The target was a Knr4/Smi1-like domain-containing protein from Bacteroidota.

Target sequence: MTNNFKNKVDSYLSSEIGKLFIRYKNDAKDIDYTEKELGITIDDALKYVLLTYGGAYIGVDLSPCSKDPNNKNQETILDYTKSIRDYYKETNVCHSIQSGYVISIEGNGDIIFIDSENKVKIFYHDTNEEELLAKNFESFIIDSISIV

Starting binder sequence: MKISKKLKKFFSEKERLEVLEEIKKQKEEGKYKEMEPEQVLRQYFAVMSKNLNFEQMIKLAELILEELKKYEKEGGSIYDFGEYFLSN

Structure prediction before any mutation:
């Protein structure tokens, strides 16, 4: 994780408005459990955000690894990734998700995920196409908070 | 303009009442009395923004902060703000 990423995220979430986007701090045990269950290594910059700010809203609605006790209906990265892997395995599309993990779901059902090469991609459920959004998680988030 | 009219772009009447009842329930359960003021505000926002997109979340956050400043200047308590904001 670069200092540039850390400084930009910390600055964004320390602002008067950004403070409202902070969520329940994730537990390292839930991150470790997610990695074990999915057979993945979660990106270090994503781990920093989850441990410090939870599944915060930082240009994208990040899915957490730990459920907030005050939001019982919240789906986690583990919940989404397992269900999405099963569904797309059955329909034989989005092959990259079988070794990747979901980090956000858009309102229309498109998924934002990280593949086995740590690239950030979107899968369009209506056209069954993958598109590269960013070369890594840090670049994706920096760009996302700059647009707002 | 009344807060209730401004809230129509974020909530249906049914959604606004459901959020209000959830905040009342959390307050009755004593959840907020153990929280610092900033934590209380974040909890209000989490409950209110549950089904909003990013643009709506930004605009709701701006409205909350604007109305909270007025409310506290008039002597209002953060612990009563959630109900005030959703009811006015």
């Amino acid at each position: 994780m670069t200092n540039n990423f850390k400084n930009k995220v910390d600055s964004y979430l320390s602002s008067e408005i950004g403070k409202l986007f902070i969520r329940y701090k994730n537990d390292a045990k839930d991150i470790d459990y997610t990695e074990k269950e999915l057979g993945i290594t979660i990106d270090d910059a994503l781990k920093y955000v989850l441990l410090t700010y939870g599944g915060a809203y930082i240009g994208v609605d990040l899915s957490p690894c730990s459920k907030d006790p005050n939001n019982k209906n919240q789906e986690t990265i583990l919940d989404y990734t397992k269900s999405i892997r099963d569904y797309y395995k059955e329909t034989n599309v989005c092959h990259s998700i079988q070794s990747g993990y979901v980090i956000s779901i858009e309102g229309n059902g498109d998924i934002i995920f990280i593949d086995s090469e740590n690239k950030v991609k979107i899968f369009y459920h209506d056209t069954n196409e993958e598109e590269l959004l960013a070369k890594n998680f840090e670049s994706f988030i920096i760009d996302s908070i700059s647009i707002v | 303009m009344k807060i209730s009219k401004k809230l129509k772009k974020f909530f249906s009447e049914k959604e606004r009442l459901e959020v209000l009842e959830e905040i009342k329930k959390q307050k009755e359960e004593g959840k907020y009395k153990e929280m610092e003021p900033e934590q209380v505000l974040r909890q209000y926002f989490a409950v209110m923004s549950k089904n909003l997109n990013f643009e709506q979340m930004i605009k709701l956050a701006e409205l909350i902060l604007e109305e909270l400043k007025k409310y506290e200047k008039e002597g209002g308590s953060i612990y009563d703000f959630g109900e005030y904001f959703l009811s006015n």

All structures and binding effects described here were computed, not measured.

## Trial 1: F54H

The F54H variant of the binder gained predicted affinity. On binder helix 4, Phe54 had rested against target Tyr57, Gly59 and Val148. Histidine kept a ring against Tyr57 and added a hydrogen bond to it, which may explain the gain. Binder Ala46 also came into contact with target Arg23. This variant became the running best.

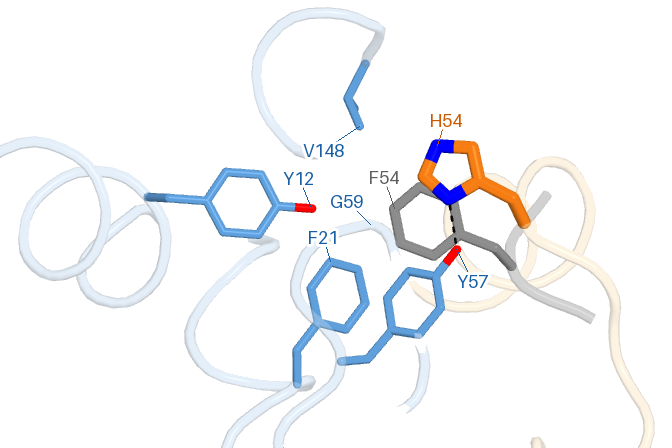
F54H near target Tyr57, Gly59 and Val148, with the old side chain gray, the new one orange and target residues blue. Dashes in these pictures mark polar contacts in a single prediction; only those that persist from model to model count as bonds in the text.

## Trial 2: K31L, L41H, H54Y

Against the running best, K31L with L41H and H54Y lost heavily on predicted binding. Binder Tyr54 hydrogen-bonded to target Tyr12 but abandoned Tyr57. On binder helix 3, His41 set a polar ring against the target's hydrophobic Leu20, while Leu31, in a binder loop, still touched target Asn70. Either new ring could have been costly, but their effects were not separated.

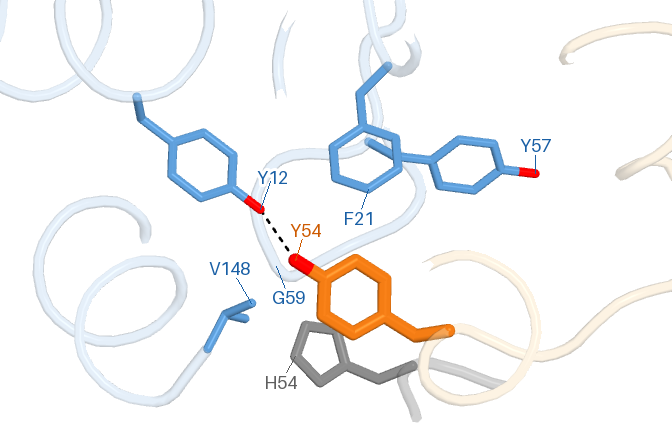
H54Y among target Tyr12, Tyr57, Gly59 and Val148.

## Trial 3: Q26Y, K50D, L65F

When Q26Y, K50D and L65F were made, predicted binding went down. Tyr26, on binder helix 2, hydrogen-bonded to the backbone of target Asn70, but binder Lys31 lost its contact there. Binder loop position 50 had no lasting contact before or after. On binder helix 4, Phe65 met target Glu16, Ile17 and Leu20 as leucine had, so its extra bulk reached no new partner.

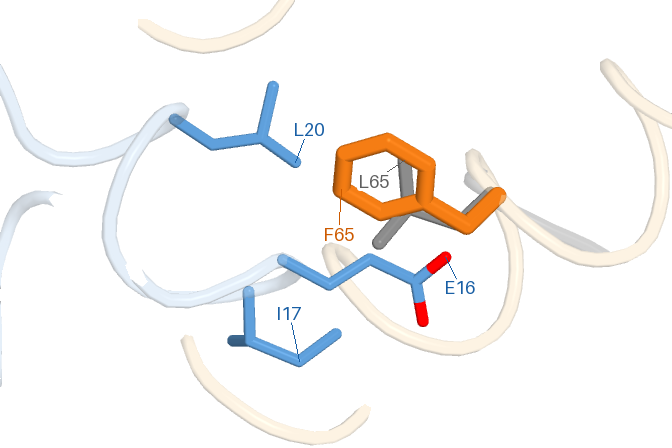
L65F beside target Glu16, Ile17 and Leu20.

## Trial 4: R42A, Q43T, A61S

Between the running best and the R42A, Q43T, A61S variant, the better predicted binder was the running best. Arg42, on binder helix 3, had spanned target Lys19, Leu20 and Ile22, whereas alanine reached only Leu20. Binder Thr43 lost glancing contacts with target Asp68 and Asn70. On binder helix 4, polar Ser61 only grazed target Ile17 and Phe21, where alanine had nestled. Thinner packing probably contributed.

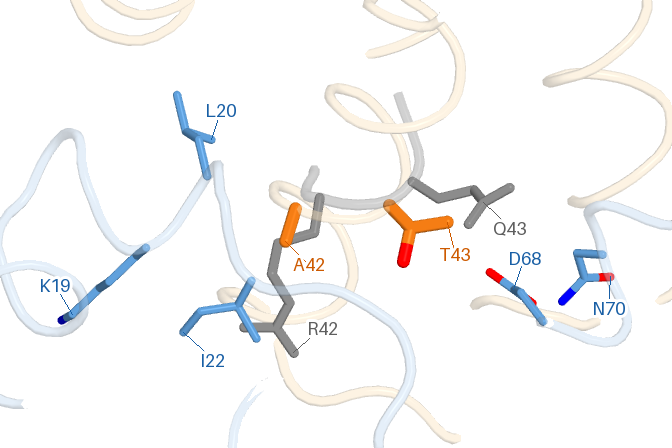
R42A and Q43T with target Lys19, Leu20, Ile22, Asp68 and Asn70.

## Trial 5: L65Y

The L65Y variant lost affinity in the prediction. Tyrosine kept leucine's contacts with target Glu16, Ile17 and Leu20 and even hydrogen-bonded to the Glu16 backbone, while binder Ala46 parted from target Arg23. This single substitution suggested that the patch suits leucine better than a large aromatic ring.

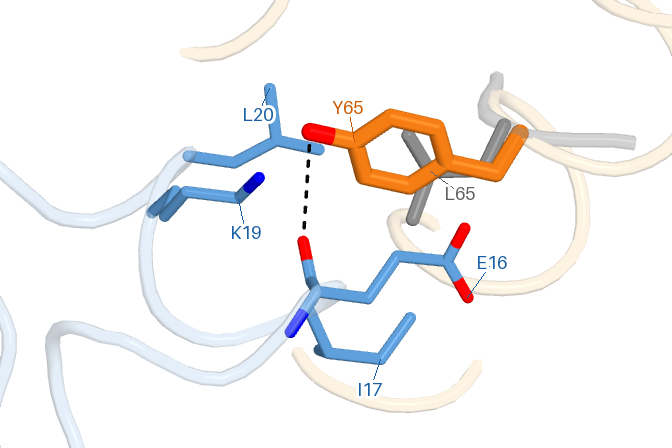
L65Y beside target Glu16, Ile17, Lys19 and Leu20.

## Trial 6: R42V, K50L

Against the running best, R42V with K50L was predicted to lose badly on binding. The variant could not be placed reliably on the target, leaving its contacts unknown. Binder Lys50 had lacked a stable partner, so suspicion fell on replacing the far-reaching Arg42 with short, branched valine.

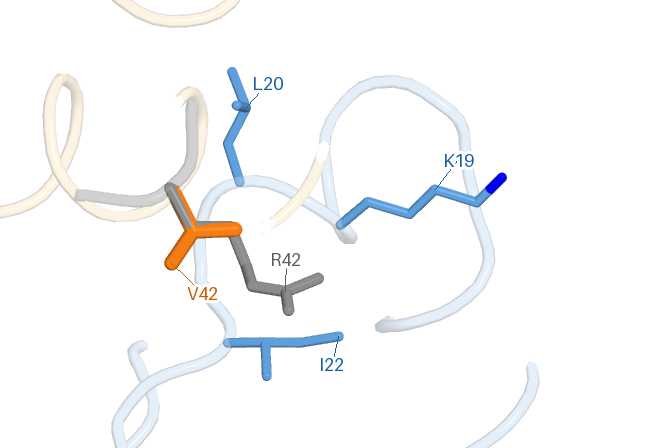
R42V, overlaid on the earlier design's pose, near target Lys19, Leu20 and Ile22.

## Trial 7: A46Q, M57K

With A46Q and M57K in the binder, computed binding went up. Lys57, on binder helix 4, lay against target Tyr57 as methionine had and added a salt bridge to target Asp61. Lysine can serve both roles because its hydrocarbon stem ends in a positive charge. Gln46, on binder helix 3, still touched target Arg23, and binder Arg42 gained a hydrogen bond to the backbone of target Lys19. The salt bridge was a plausible cause, though not isolated, and both substitutions were carried forward.

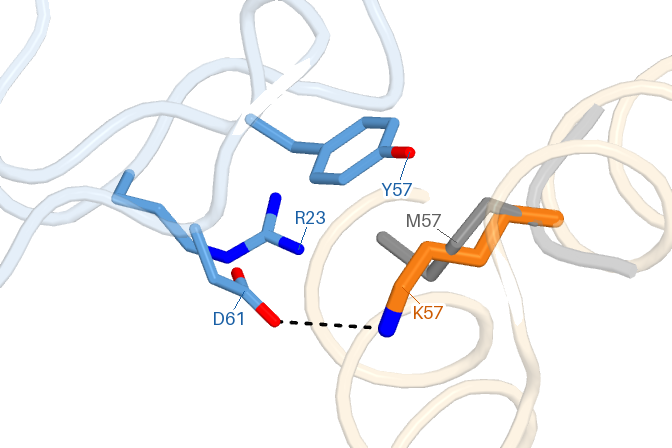
M57K with target Arg23, Tyr57 and Asp61.

## Trial 8: K31Y

Of the running best and the K31Y variant, neither was clearly the better predicted binder. Tyrosine stayed against target Asn70 but gave up lysine's hydrogen bond to its backbone, suggesting that this bond mattered little. The running best kept Lys31.

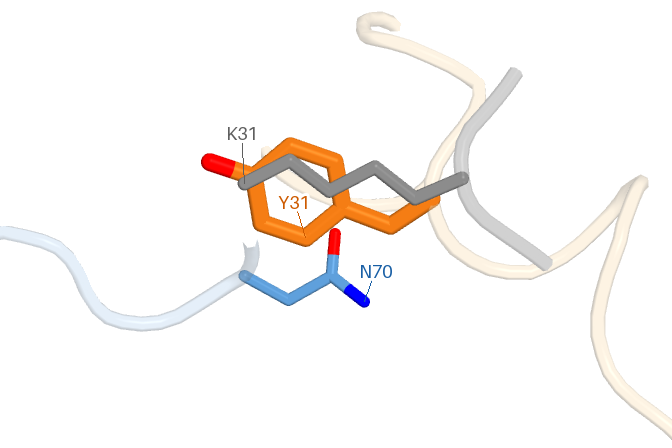
K31Y next to target Asn70.

## Trial 9: E38D, I58K, L65K

The E38D, I58K, L65K variant suffered a large loss of predicted affinity, and no trustworthy arrangement of the complex emerged. Glu38, on binder helix 3, had only brushed target Lys19. On binder helix 4, however, Ile58 had covered target Phe21, and Leu65 had covered target Ile17 and Leu20. Bringing charges onto that hydrophobic surface was the likeliest problem.

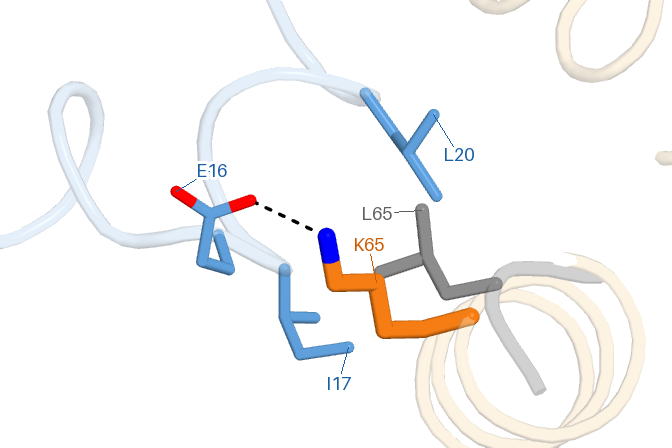
L65K with target Glu16, Ile17 and Leu20.

## Trial 10: K31N, K57V

Against the running best, K31N with K57V roughly tied on modelled binding. Binder Val57 gave up the salt bridge to target Asp61 but touched target Phe21 as well as Tyr57. Binder Asn31 and Gln43 both hydrogen-bonded with target Asn70. The new contacts may have offset the lost charge pair. Neither substitution was kept.

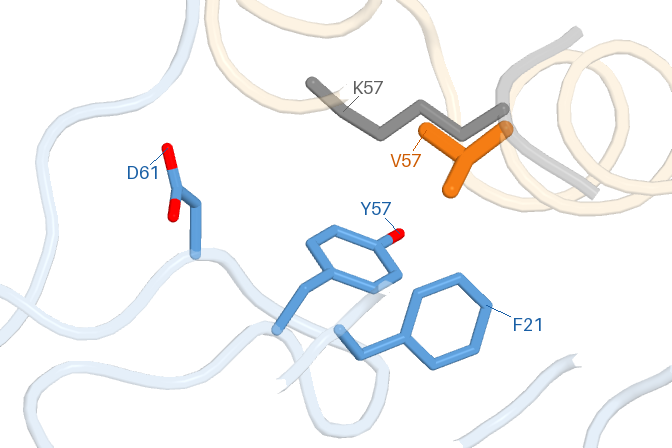
K57V among target Phe21, Tyr57 and Asp61.

## Trial 11: K31V, N51G, E62K

When K31V, N51G and E62K were introduced, predicted binding rose. Binder Val31 leaned on target Asn70, whose backbone now hydrogen-bonded to binder Gln43 in place of Lys31. Gly51, in a binder loop, made no lasting contact, and Lys62, on binder helix 4, touched target Ile17 as glutamate had. These contacts did not clearly explain the gain. All three substitutions entered the running best.

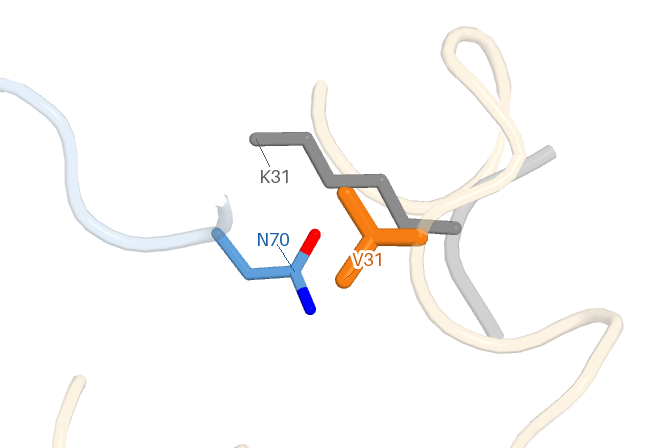
K31V next to target Asn70.

## Trial 12: E38L, R42W

Between the running best and the E38L, R42W variant, the predictions strongly favored the running best. Binder Leu38 settled against target Lys19, and binder Trp42 kept arginine's contacts while reaching target Arg23 and hydrogen-bonding to the Ile22 backbone. However, binder Val31 and Gln43 lost their hold on target Asn70 and Asn71. Accommodating the bulky ring may have disturbed the fit elsewhere.

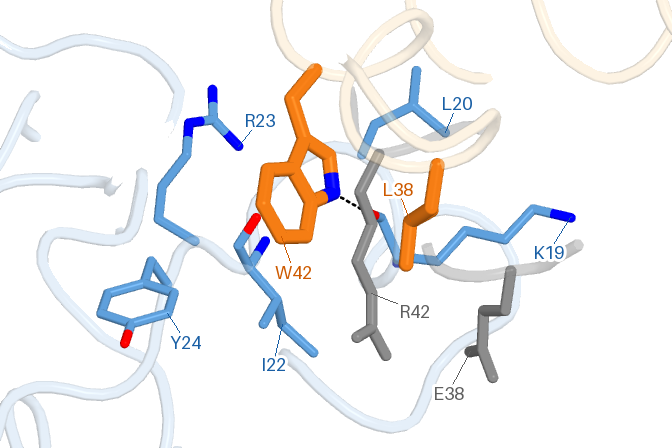
R42W and E38L near target Lys19, Leu20, Ile22 and Arg23.

## Trial 13: E38D, R42P, S49T

The E38D, R42P, S49T variant lost computed affinity. Binder Pro42 touched only target Leu20, giving up Ile22 and the hydrogen bond to the Lys19 backbone. Proline may also have strained binder helix 3, where Asp38 and Thr49 lost what had been only faint contacts.

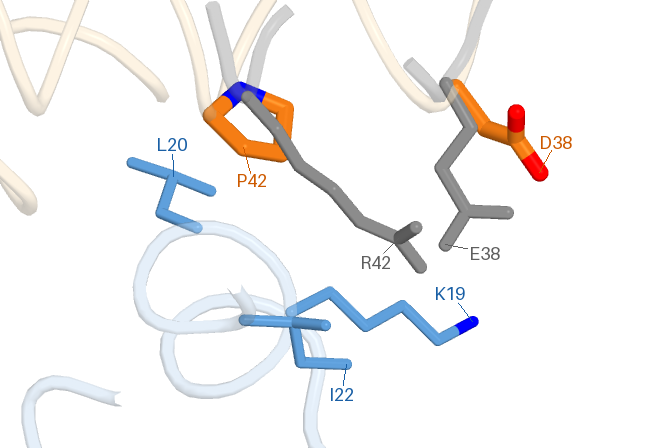
R42P and E38D near target Lys19, Leu20 and Ile22.

## Trial 14: R42M

Against the running best, R42M was expected to lose on binding. Methionine reached target Ile22 but not Leu20, and its side chain could not donate a hydrogen bond to the Lys19 backbone. Length and flexibility alone were apparently not enough.

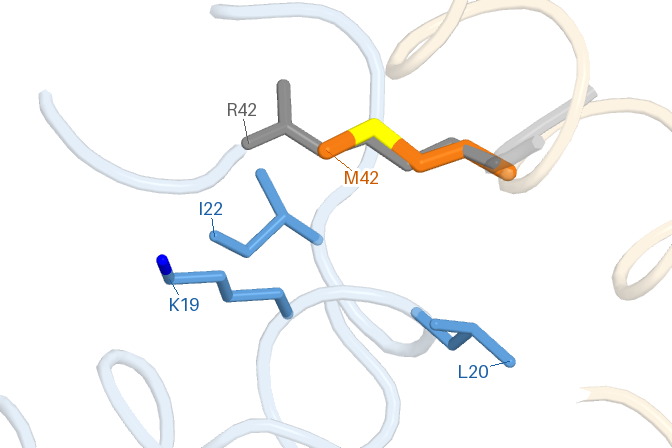
R42M beside target Lys19, Leu20 and Ile22.

## Trial 15: R42K

With R42K in the binder, modelled binding fell. Lysine preserved the charge and the contact with target Leu20 but lost Ile22 and the bond to the Lys19 backbone. Together with R42M, this suggested that the site rewards the reach and hydrogen bonding of arginine's flat guanidinium group.

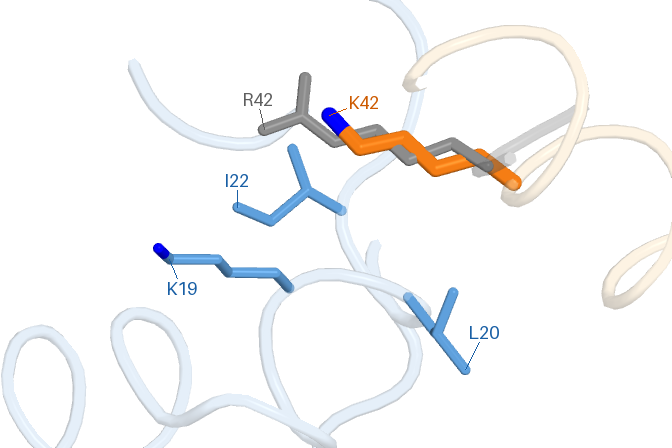
R42K beside target Lys19, Leu20 and Ile22.

## Trial 16: E38D, I58V, L65A

Of the running best and the E38D, I58V, L65A variant, the better predicted binder was by far the running best. Binder Val58 scarcely reached target Phe21 and Val148, and binder Ala65 lost target Ile17 and Leu20. Binder Asp38 gave up only a marginal contact, so the shrunken hydrophobic side chains were the more probable cause.

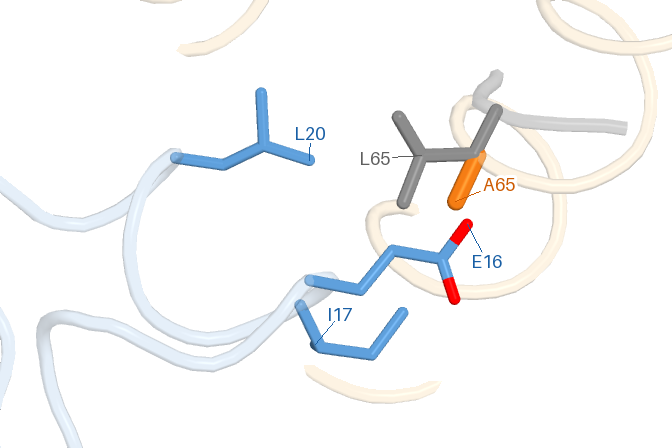
L65A with target Glu16, Ile17 and Leu20.

## Trial 17: K69H

The K69H variant kept about the same predicted affinity. Lys69, on binder helix 4, had formed a salt bridge with target Glu16, whereas histidine found no stable partner. The bridge seemingly added little, as is common when water competes for charged groups. Lys69 stayed in the running best.

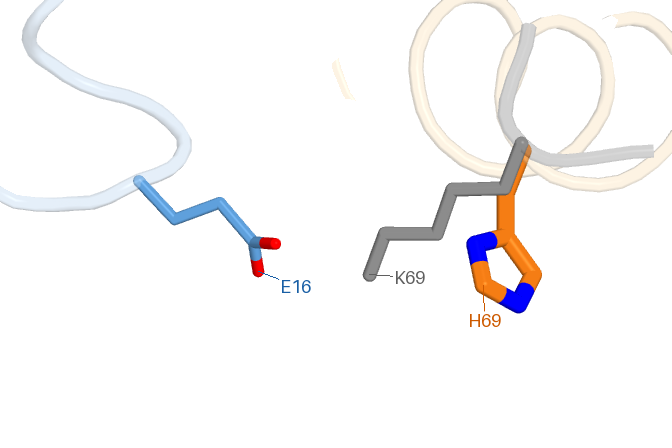
K69H near target Glu16.

## Trial 18: F45V, H54L, I58L

Against the running best, F45V with H54L and I58L lost by a wide margin on computed binding. Val45, on binder helix 3, still met target Leu20 and Phe21, though with a much smaller side chain. Binder Leu54 bonded to target Tyr57 through its own backbone, and binder Leu58 kept isoleucine's partners. Binder Ala61 and Leu65 both lost target Ile17, suggesting that the changed shapes unsettled helix 4.

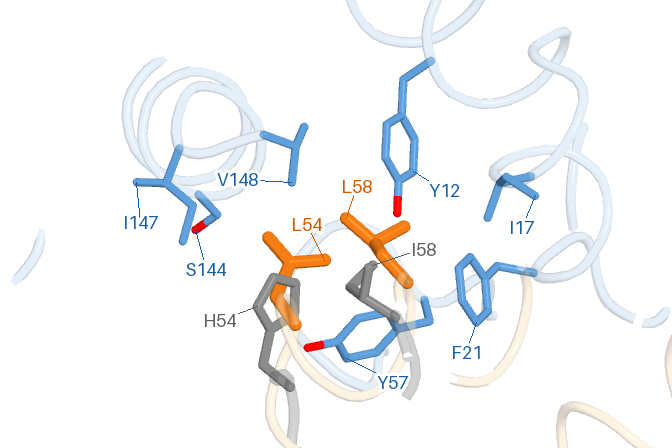
H54L and I58L among target Ile17, Phe21, Tyr57 and Val148.

## Trial 19: V31W, Q43F, F45P

When V31W, Q43F and F45P were made, predicted binding dropped sharply. Binder Trp31 and Phe43 made no lasting contacts, forfeiting those of valine and glutamine with the target loop at Asn70 and Asn71. Binder Pro45 lost target Phe21 and may have distorted helix 3. Any of these losses could have contributed.

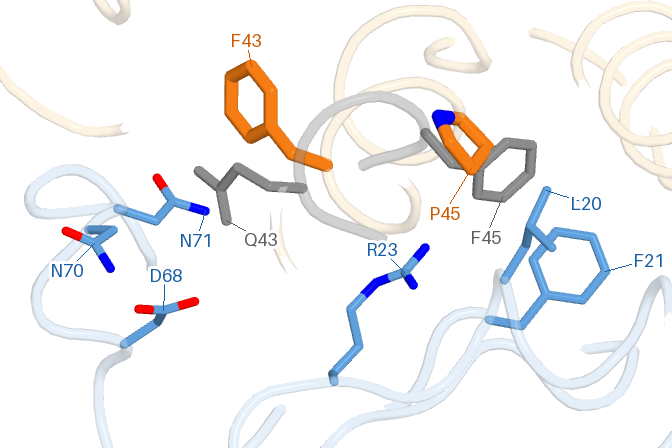
F45P and Q43F with target Leu20, Phe21, Asn70 and Asn71.

## What the predictions favored

The overall best design came from trial 11. It carried K31V, A46Q, N51G, F54H, M57K and E62K and was predicted to bind far better than the start, with a confidently modelled interface.

Final binder sequence: MKISKKLKKFFSEKERLEVLEEIKKQKEEGVYKEMEPEQVLRQYFQVMSKGLNHEQKIKLAKLILEELKKYEKEGGSIYDFGEYFLSN

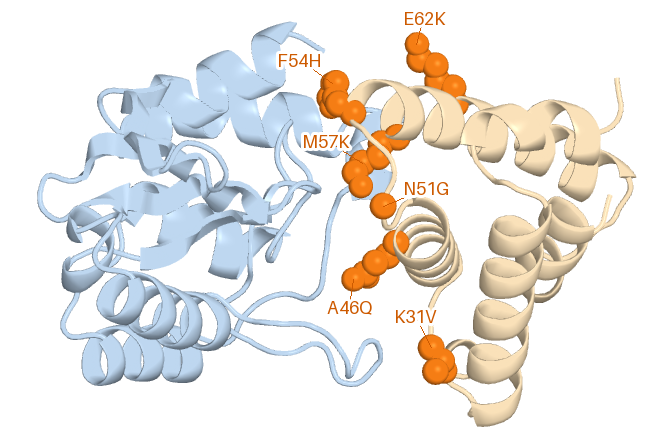
The final complex, with the target pale blue, the binder pale orange and side chains that differ from the start as orange spheres.

The predictions favored a close hydrophobic fit over target Ile17, Leu20 and Phe21, supplied by binder Leu41, Phe45, Ile58, Ala61 and Leu65. Variants that put charged, polar or smaller residues there fared worse, as did those with aromatic rings at binder position 65, although most carried several substitutions.

Around that patch, they favored side chains that both pack and make polar bonds. The clearest cases were binder His54 against target Tyr57 and binder Arg42 along target Lys19, Leu20 and Ile22; every variant lacking that arginine fell behind. Less directly, they supported binder Gln43 and Gln46 facing the target's Asn70 and Asn71 loop, and binder Lys57 beside target Tyr57 and Asp61, though a variant with valine there tied.

Binder positions 31 and 69 were more forgiving. The predictions argued against proline in binder helix 3, and against larger side chains that gained local contacts while others were lost across the interface.